# Reading the interface of a minibinder and a DNA repair protein

We start with a 91-residue minibinder that lays its four-stranded sheet against the helices and loops of its target, the methylated-DNA--protein-cysteine methyltransferase from Archaeoglobales.

Here is the target: MIESLSVEWKVFVNVYIENGKVFKVEFSKNPVEEKFVSTTAKMLKKDLEKYFSGRRVDFRKYDVDLRVSSFVKSVLEIVKNIPYGKVVTYGYLARILKTSPRAIGIALKLNPVPVIIPCHRVVAKDGLGGFSAGVWIKRELLKLEGATFLSQQL

And here is the starting design: SEEEELYELVKNLAEEPANTREEFKKAIKILKKRMKKLGVEVVPNFLDFPEEEGPKYYASLVVRYKGRLFIVYVYRDEEGVAVVYKVKRVQ

The two are predicted to dock like this:
């Protein structure tokens, strides 16, 4: 059974869950009809409402069903760990994964669950870079978090 | 598994006082040095200090070990000690 929920922010954030795993998040002008009964869906809706009110939420507690290549999974597995309110560059991730910044950008566009996996926290050296749902949404997400560049590594 | 092998190798290397942010940062620096001596090279680290529910200190250390990439997860436990609690393979 597919569960669906909608959270209102500057746009609607529509979330789809199957077998207890989030498999799609989309930003839309329109809500989706909500159909959910699971504890996971109820908790996620409350956590998204909290997040979009400007409060920190750690979404790593939610299981995701990533229907993407192994390379994209590797990129997203690292991205999960970028802290709330911090950003890194495409080049930073490219160095970790021994690939190009372009390959990182392509992988991030394939993220099926933005917000839950915080691809908006990956930016270009000289600007925001891209975002599949539109750069203005990325800008608003970073503003909501009060985001700054990840400082000195230890 | 290589995850389990790495976890067993590093699990006790962090066990340092972590009652403050600065103590936790120091514990992570010590862990990185100890791991390097064992052939575990930290590429970057992510530190997280959410303040809302008391001192919750976390580190996610992306490491290279035997040519493969893993994440070593460290937190401040309830006793105020830095502890490795999980290792996950990335690729």

On the binder's first strand, F46 nestles among target I78, N81, I82, P83, Y92 and L150, while binder D48 forms a salt bridge with target R56. From the middle strands, S60 and Y73 hydrogen-bond to target N81, and binder R64 to the backbone of target I96. On the fourth strand, K88 pairs with target E77, and binder V90 rests against target S74 and I78. The binder's second helix meets the target's last residue, L154.

Every structure here is predicted, and every verdict on binding is computed from those structures rather than measured. Each mutant is built on, and compared with, the best design so far, which I'll call the template.

## 1. P50D

Carrying P50D, the binder is predicted to bind better than the starting template. The proline, on the first strand, lies against target R56, and so does the aspartate. Nearby, binder E52 gains a salt bridge with target R55, while binder K29 loses touch with target L154. A negative charge plausibly suits this arginine-bearing loop, even though D50 makes no salt bridge of its own in this model. We carry P50D forward.

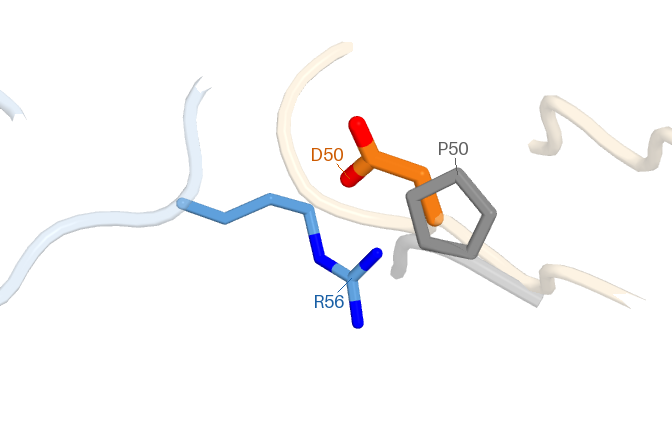
P50D beside target R56, with the old side chain in gray, the new one in orange and the target in blue. In every panel, a dashed line is a polar contact in that particular model; some don't hold up in repeat predictions, and the text doesn't count them.

## 2. P44G

Mutant P44G behaves, in the prediction, as an improved binder. This first-strand proline sits against target Y92 and I96, which the glycine only grazes, and binder V43 eases away from I96 too. In exchange, binder N45 gains a backbone hydrogen bond to target Y92, and binder D50 now forms a salt bridge with target R56. My reading is that removing the rigid ring lets the strand settle into better polar contacts. P44G joins the template.

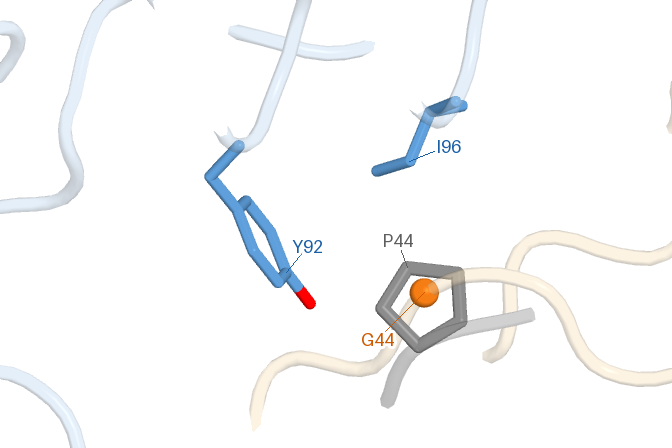
P44G with target Y92 and I96.

## 3. N45E

The N45E mutant's affinity for the target is estimated to be close to the template's. Asparagine and glutamate at this first-strand position make the same backbone hydrogen bond to target Y92. A main-chain bond need not depend on the side chain, and the new charge finds no partner here. The template stays as it is.

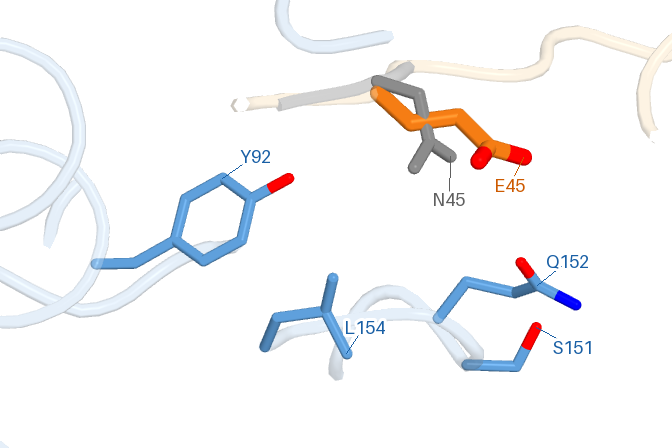
N45E with target Y92, S151, Q152 and L154.

## 4. R89L

With R89L, the binder is essentially unchanged in predicted binding. Position 89 lies on the fourth strand between interface residues, yet neither arginine nor leucine makes a lasting contact with the target. That fits the way side chains alternate between the faces of a sheet. Binder K88 is no longer close to the like charge of target K80, but this brings no evident benefit, and we keep R89.

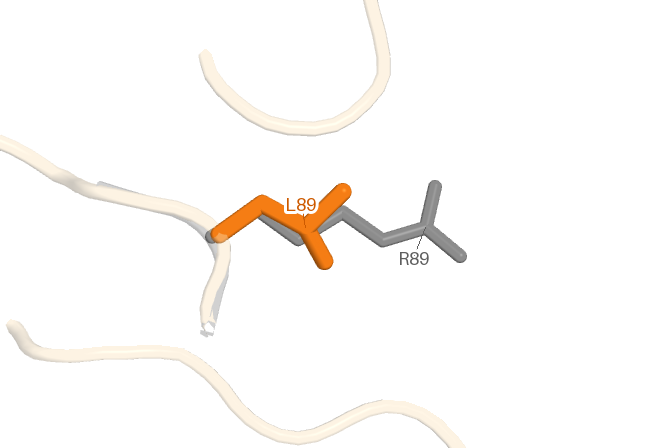
R89L, with no target residue near enough to be drawn.

## 5. V43Y+Y73N

Mutant V43Y+Y73N is modelled as a compromised binder. On the first strand, residue 43 only brushes target I96, whether valine or tyrosine. On the third, asparagine keeps the hydrogen bond to target N81 but loses the packing that Y73 supplies. Binder I71 gains contact with target I78 and N81, while binder K88 loses its salt bridge to target E77. The missing ring or the broken bridge could be the cost, but we cannot separate the mutations. Neither is kept.

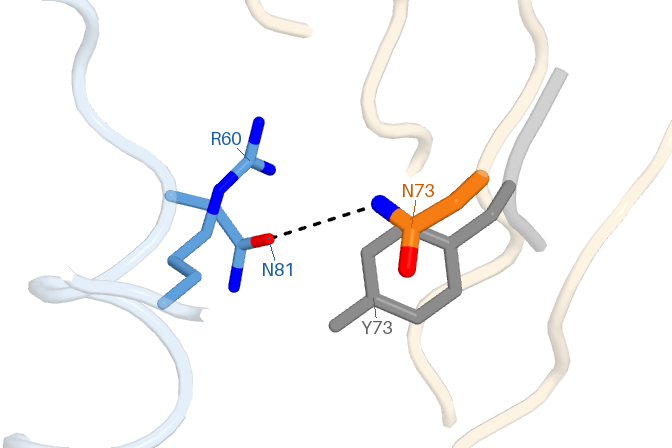
Y73N with target R60 and N81.

## 6. F46I+I71S

For F46I+I71S, the estimated affinity is far lower than the template's. Isoleucine at 46 still meets target N81, I82 and P83, but no longer I78 or Y92. On the third strand, I71 has only glancing contact with target E77, I78 and N81, and serine skims E77 alone. Hydrogen bonds from binder S60 to target R60 and from binder R64 to target I96 disappear, although binder D48 gains a salt bridge with target R60. Smaller side chains probably leave the interface underfilled, with each mutation's share unknown. The template stands.

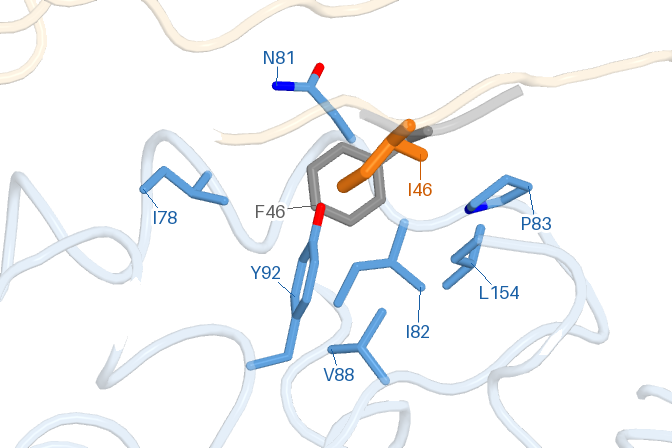
F46I among target I78, N81, I82, P83 and Y92.

## 7. L69F

Carrying L69F, the binder is impaired in predicted binding relative to the template. This third-strand leucine lightly touches target I78, I96 and L97. Phenylalanine presses against L97, but binder R64 loses both its hydrogen bond to the backbone of target I96 and its contact with target K98. The larger ring seems to gain its contact at a neighbour's expense, so leucine stays.

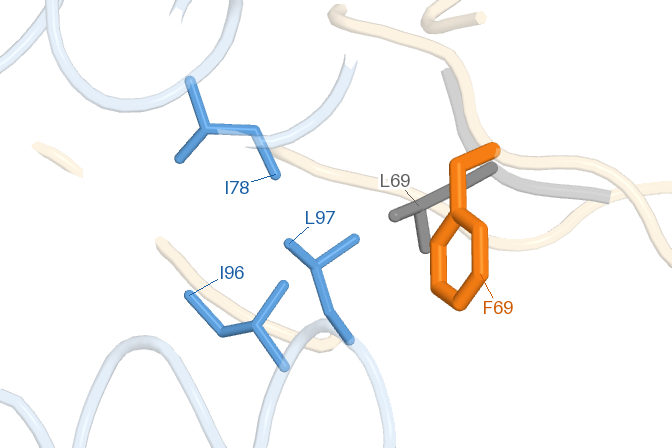
L69F with target I78, I96 and L97.

## 8. K32R

Mutant K32R is computed to bind about as well as the template. On the second helix, lysine just reaches target L154, and arginine lies more fully against it. The charge is conserved, and extra contact with the very end of a chain, often a mobile spot, may be worth little. We leave K32 in place.

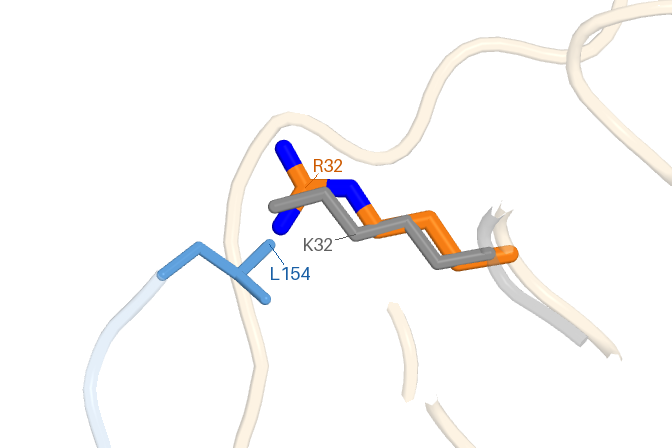
K32R beside target L154.

## 9. V90Q

The V90Q mutant's affinity is estimated to be lower than the template's. Valine, near the end of the fourth strand, sits snugly against target S74, E77 and I78 and makes a backbone hydrogen bond to S74. Glutamine loses that bond and only skims those residues, and binder Y73 loses its packing against target N81. A flexible polar side chain appears to suit this helix surface less well than a compact, strand-favoring hydrophobic one. Valine stays.

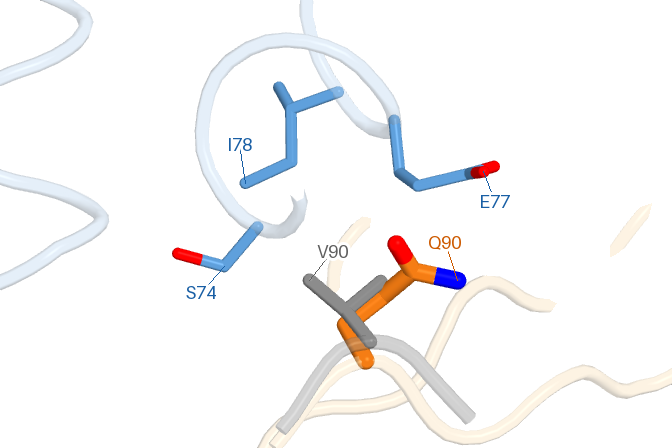
V90Q with target S74, E77 and I78.

## 10. N45E+D77R

With N45E+D77R, the binder is improved in predicted binding over the template. Binder E45 keeps the backbone hydrogen bond to target Y92 and now leans on target Q152. Binder L47 also gains contact with Q152, including a backbone hydrogen bond, so the first strand takes hold of the target's tail.

Binder position 77, on the third strand, has no persistent target contact before or after. Yet N45E alone makes no clear difference on this same template, which suggests that D77R contributes, by itself or together with E45. The contacts don't show how. Both mutations enter the template.

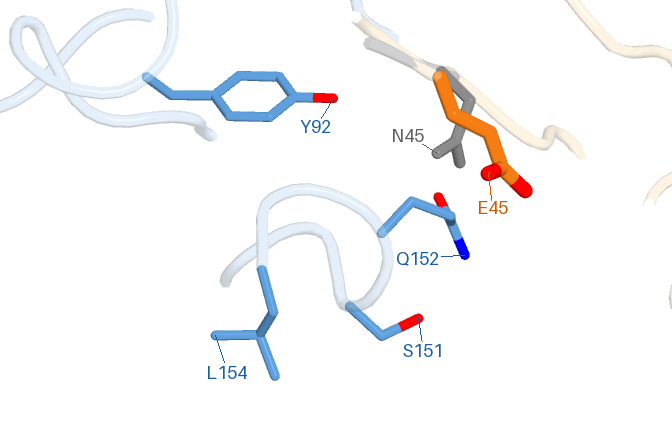
N45E in the double mutant, with target Y92, S151, Q152 and L154.

## 11. Y75E

Mutant Y75E behaves, by computation, as a weaker binder. Neither tyrosine nor glutamate at this third-strand position holds a contact with the target, so the contacts offer no explanation. Glutamate generally favors strands less than tyrosine does, and an effect on the binder's own sheet is one possibility. We keep Y75.

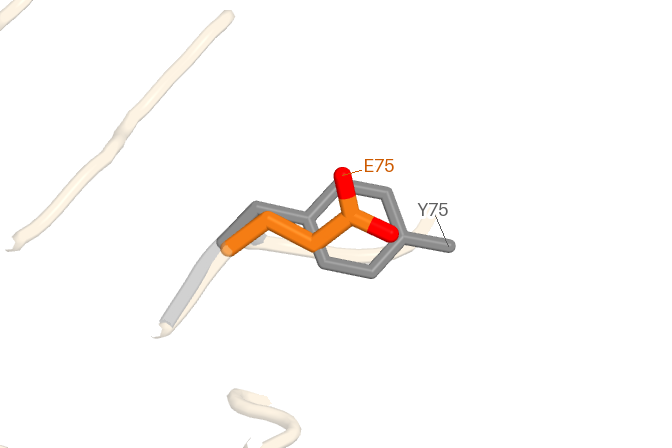
Y75E, with no target residue close enough to appear.

## 12. L69K+K88R

The affinity of L69K+K88R is expected to fall below the template's. Lysine at 69 trades leucine's light contacts for a firmer one with target L97, and binder R64 lets go of target I96 and K98, just as with L69F. At 88, arginine keeps the positive charge but disengages, escaping the like charge of target K80 and losing the salt bridge with target E77. Either mutation could account for the decline, and neither goes forward.

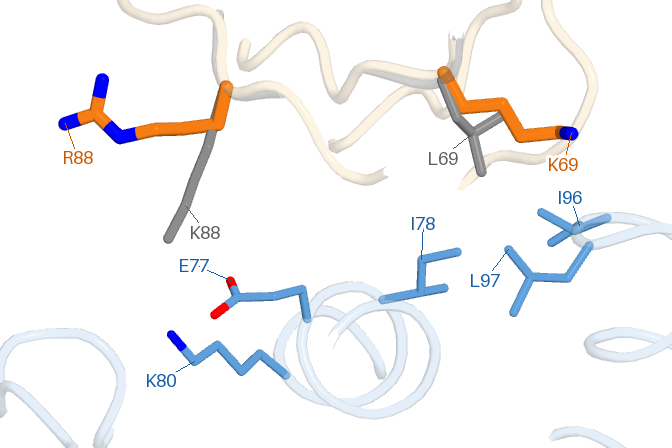
L69K+K88R with target E77, I78, K80, I96 and L97.

## 13. F46N+V90L

Carrying F46N+V90L, the binder is severely impaired in modelled binding. Asparagine at 46 retains target N81 and P83 but gives up I78, I82, Y92 and L150, and binder E45 and L47 release target Q152. Leucine at 90 keeps the backbone bond to target S74 and the contact with I78, while its other packing shifts from S74 to E77. Gains elsewhere, including a salt bridge from binder D48 to target R60, don't compensate. I suspect the small polar residue in a largely hydrophobic pocket, though this pair cannot prove it. The template is unchanged.

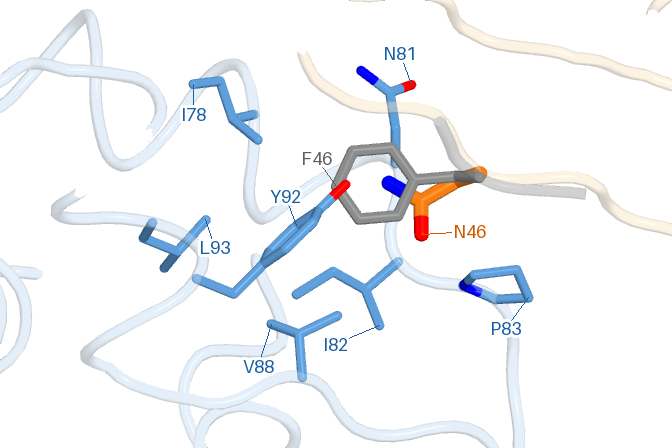
F46N among target I78, N81, I82, P83 and Y92.

## 14. F46Y

Mutant F46Y is predicted to be a much weaker binder than the template. Tyrosine touches the same target residues as phenylalanine: I78, N81, I82, P83, Y92 and L150. What disappears is the hold of binder E45 and L47 on target Q152. The added hydroxyl may be costly to bury, or may nudge the strand out of position. Here position 46 is changed alone, so we can assign the loss to it. Phenylalanine stays.

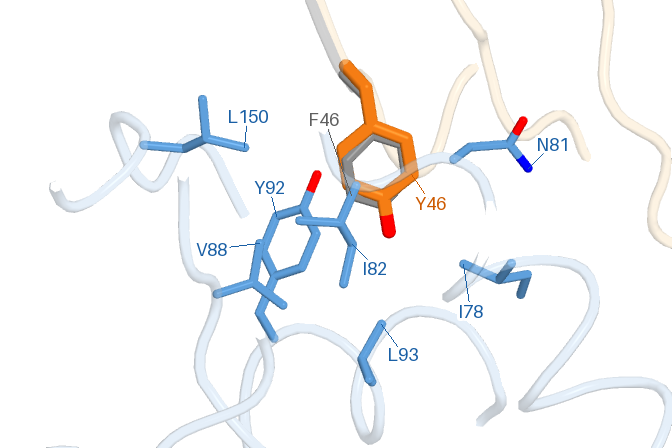
F46Y among target I78, N81, I82, Y92 and L150.

## 15. E45D+L69A

The E45D+L69A mutant's estimated affinity is lower than the template's. The shorter aspartate keeps the backbone bond to target Y92 but loses target Q152, and alanine gives up leucine's faint contacts with target I78, I96 and L97. Binder L47 also parts from target Q152, and binder F46 from target L150, while binder Q91 picks up target L97. A looser hold on the tail is a plausible cause, as is the space left at 69. We take neither mutation.

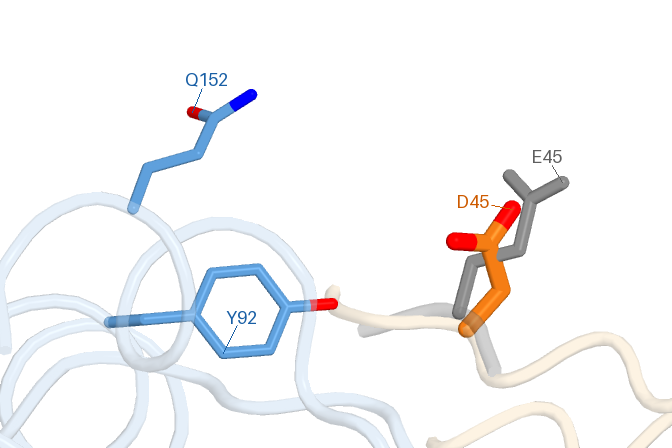
E45D with target Y92 and Q152.

## 16. F46M+L47F

With F46M+L47F, the binder is greatly impaired in predicted binding. Methionine reaches target N81, I82 and L150 but misses I78, P83 and Y92. Phenylalanine at 47 loses leucine's packing and backbone bond with target Q152, and merely brushes target P83 and L150. Binder S60 also loses its hydrogen bond to target N81. Both replacements are hydrophobic, so shape seems to matter along this strand, although we cannot divide the loss between them. Neither is kept.

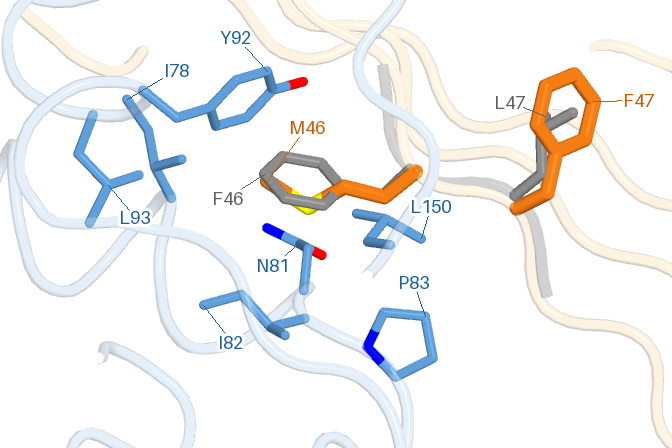
F46M+L47F with target I78, N81, I82, P83, Y92 and L150.

## What the predictions favor

The best design of the series carries P44G+N45E+P50D+D77R. It is predicted to bind far better than the start, and its interface is modelled with confidence.

Its sequence is: SEEEELYELVKNLAEEPANTREEFKKAIKILKKRMKKLGVEVVGEFLDFDEEEGPKYYASLVVRYKGRLFIVYVYRREEGVAVVYKVKRVQ

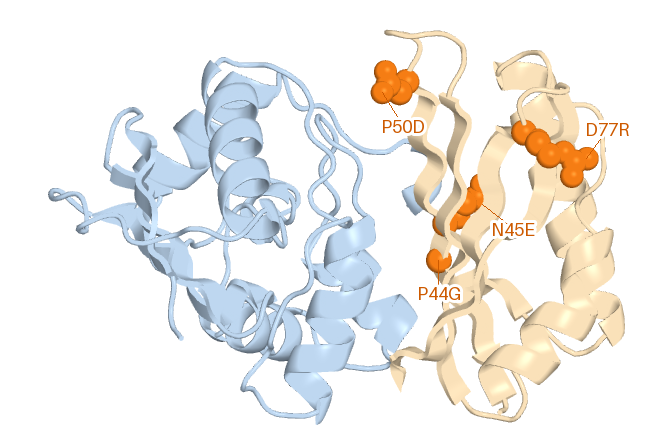
The whole final complex, with the target in pale blue, the binder in pale orange and the side chains that differ from the start as orange spheres.

So what does this target want? Above all, the predictions favor phenylalanine at binder position 46, in the pocket lined by target I78, N81, I82, P83, Y92 and L150. Every mutant that replaces it fares far worse, although only tyrosine is tested alone. Along the same strand, they favor glycine over proline at 44, acidic residues at 48 and 50 facing target R56, and E45 and L47 against target Q152, an arrangement that appears when binder R77 is also present.

Across the rest of the sheet, the favored design keeps S60 and Y73 hydrogen-bonded to target N81, binder R64 on the backbone of target I96, a lysine at 88 for target E77, and a compact valine at 90. Leucine at 69 and tyrosine at 75 are worth keeping despite little or no target contact.

The predictions argue against a hydroxyl on the binder's ring at 46, an aromatic ring at 69, glutamate at 75 and glutamine at 90. More tentatively, because these come paired with other mutations, they argue against shortening 45 or 73, enlarging 47, lysine or alanine at 69, and arginine at 88.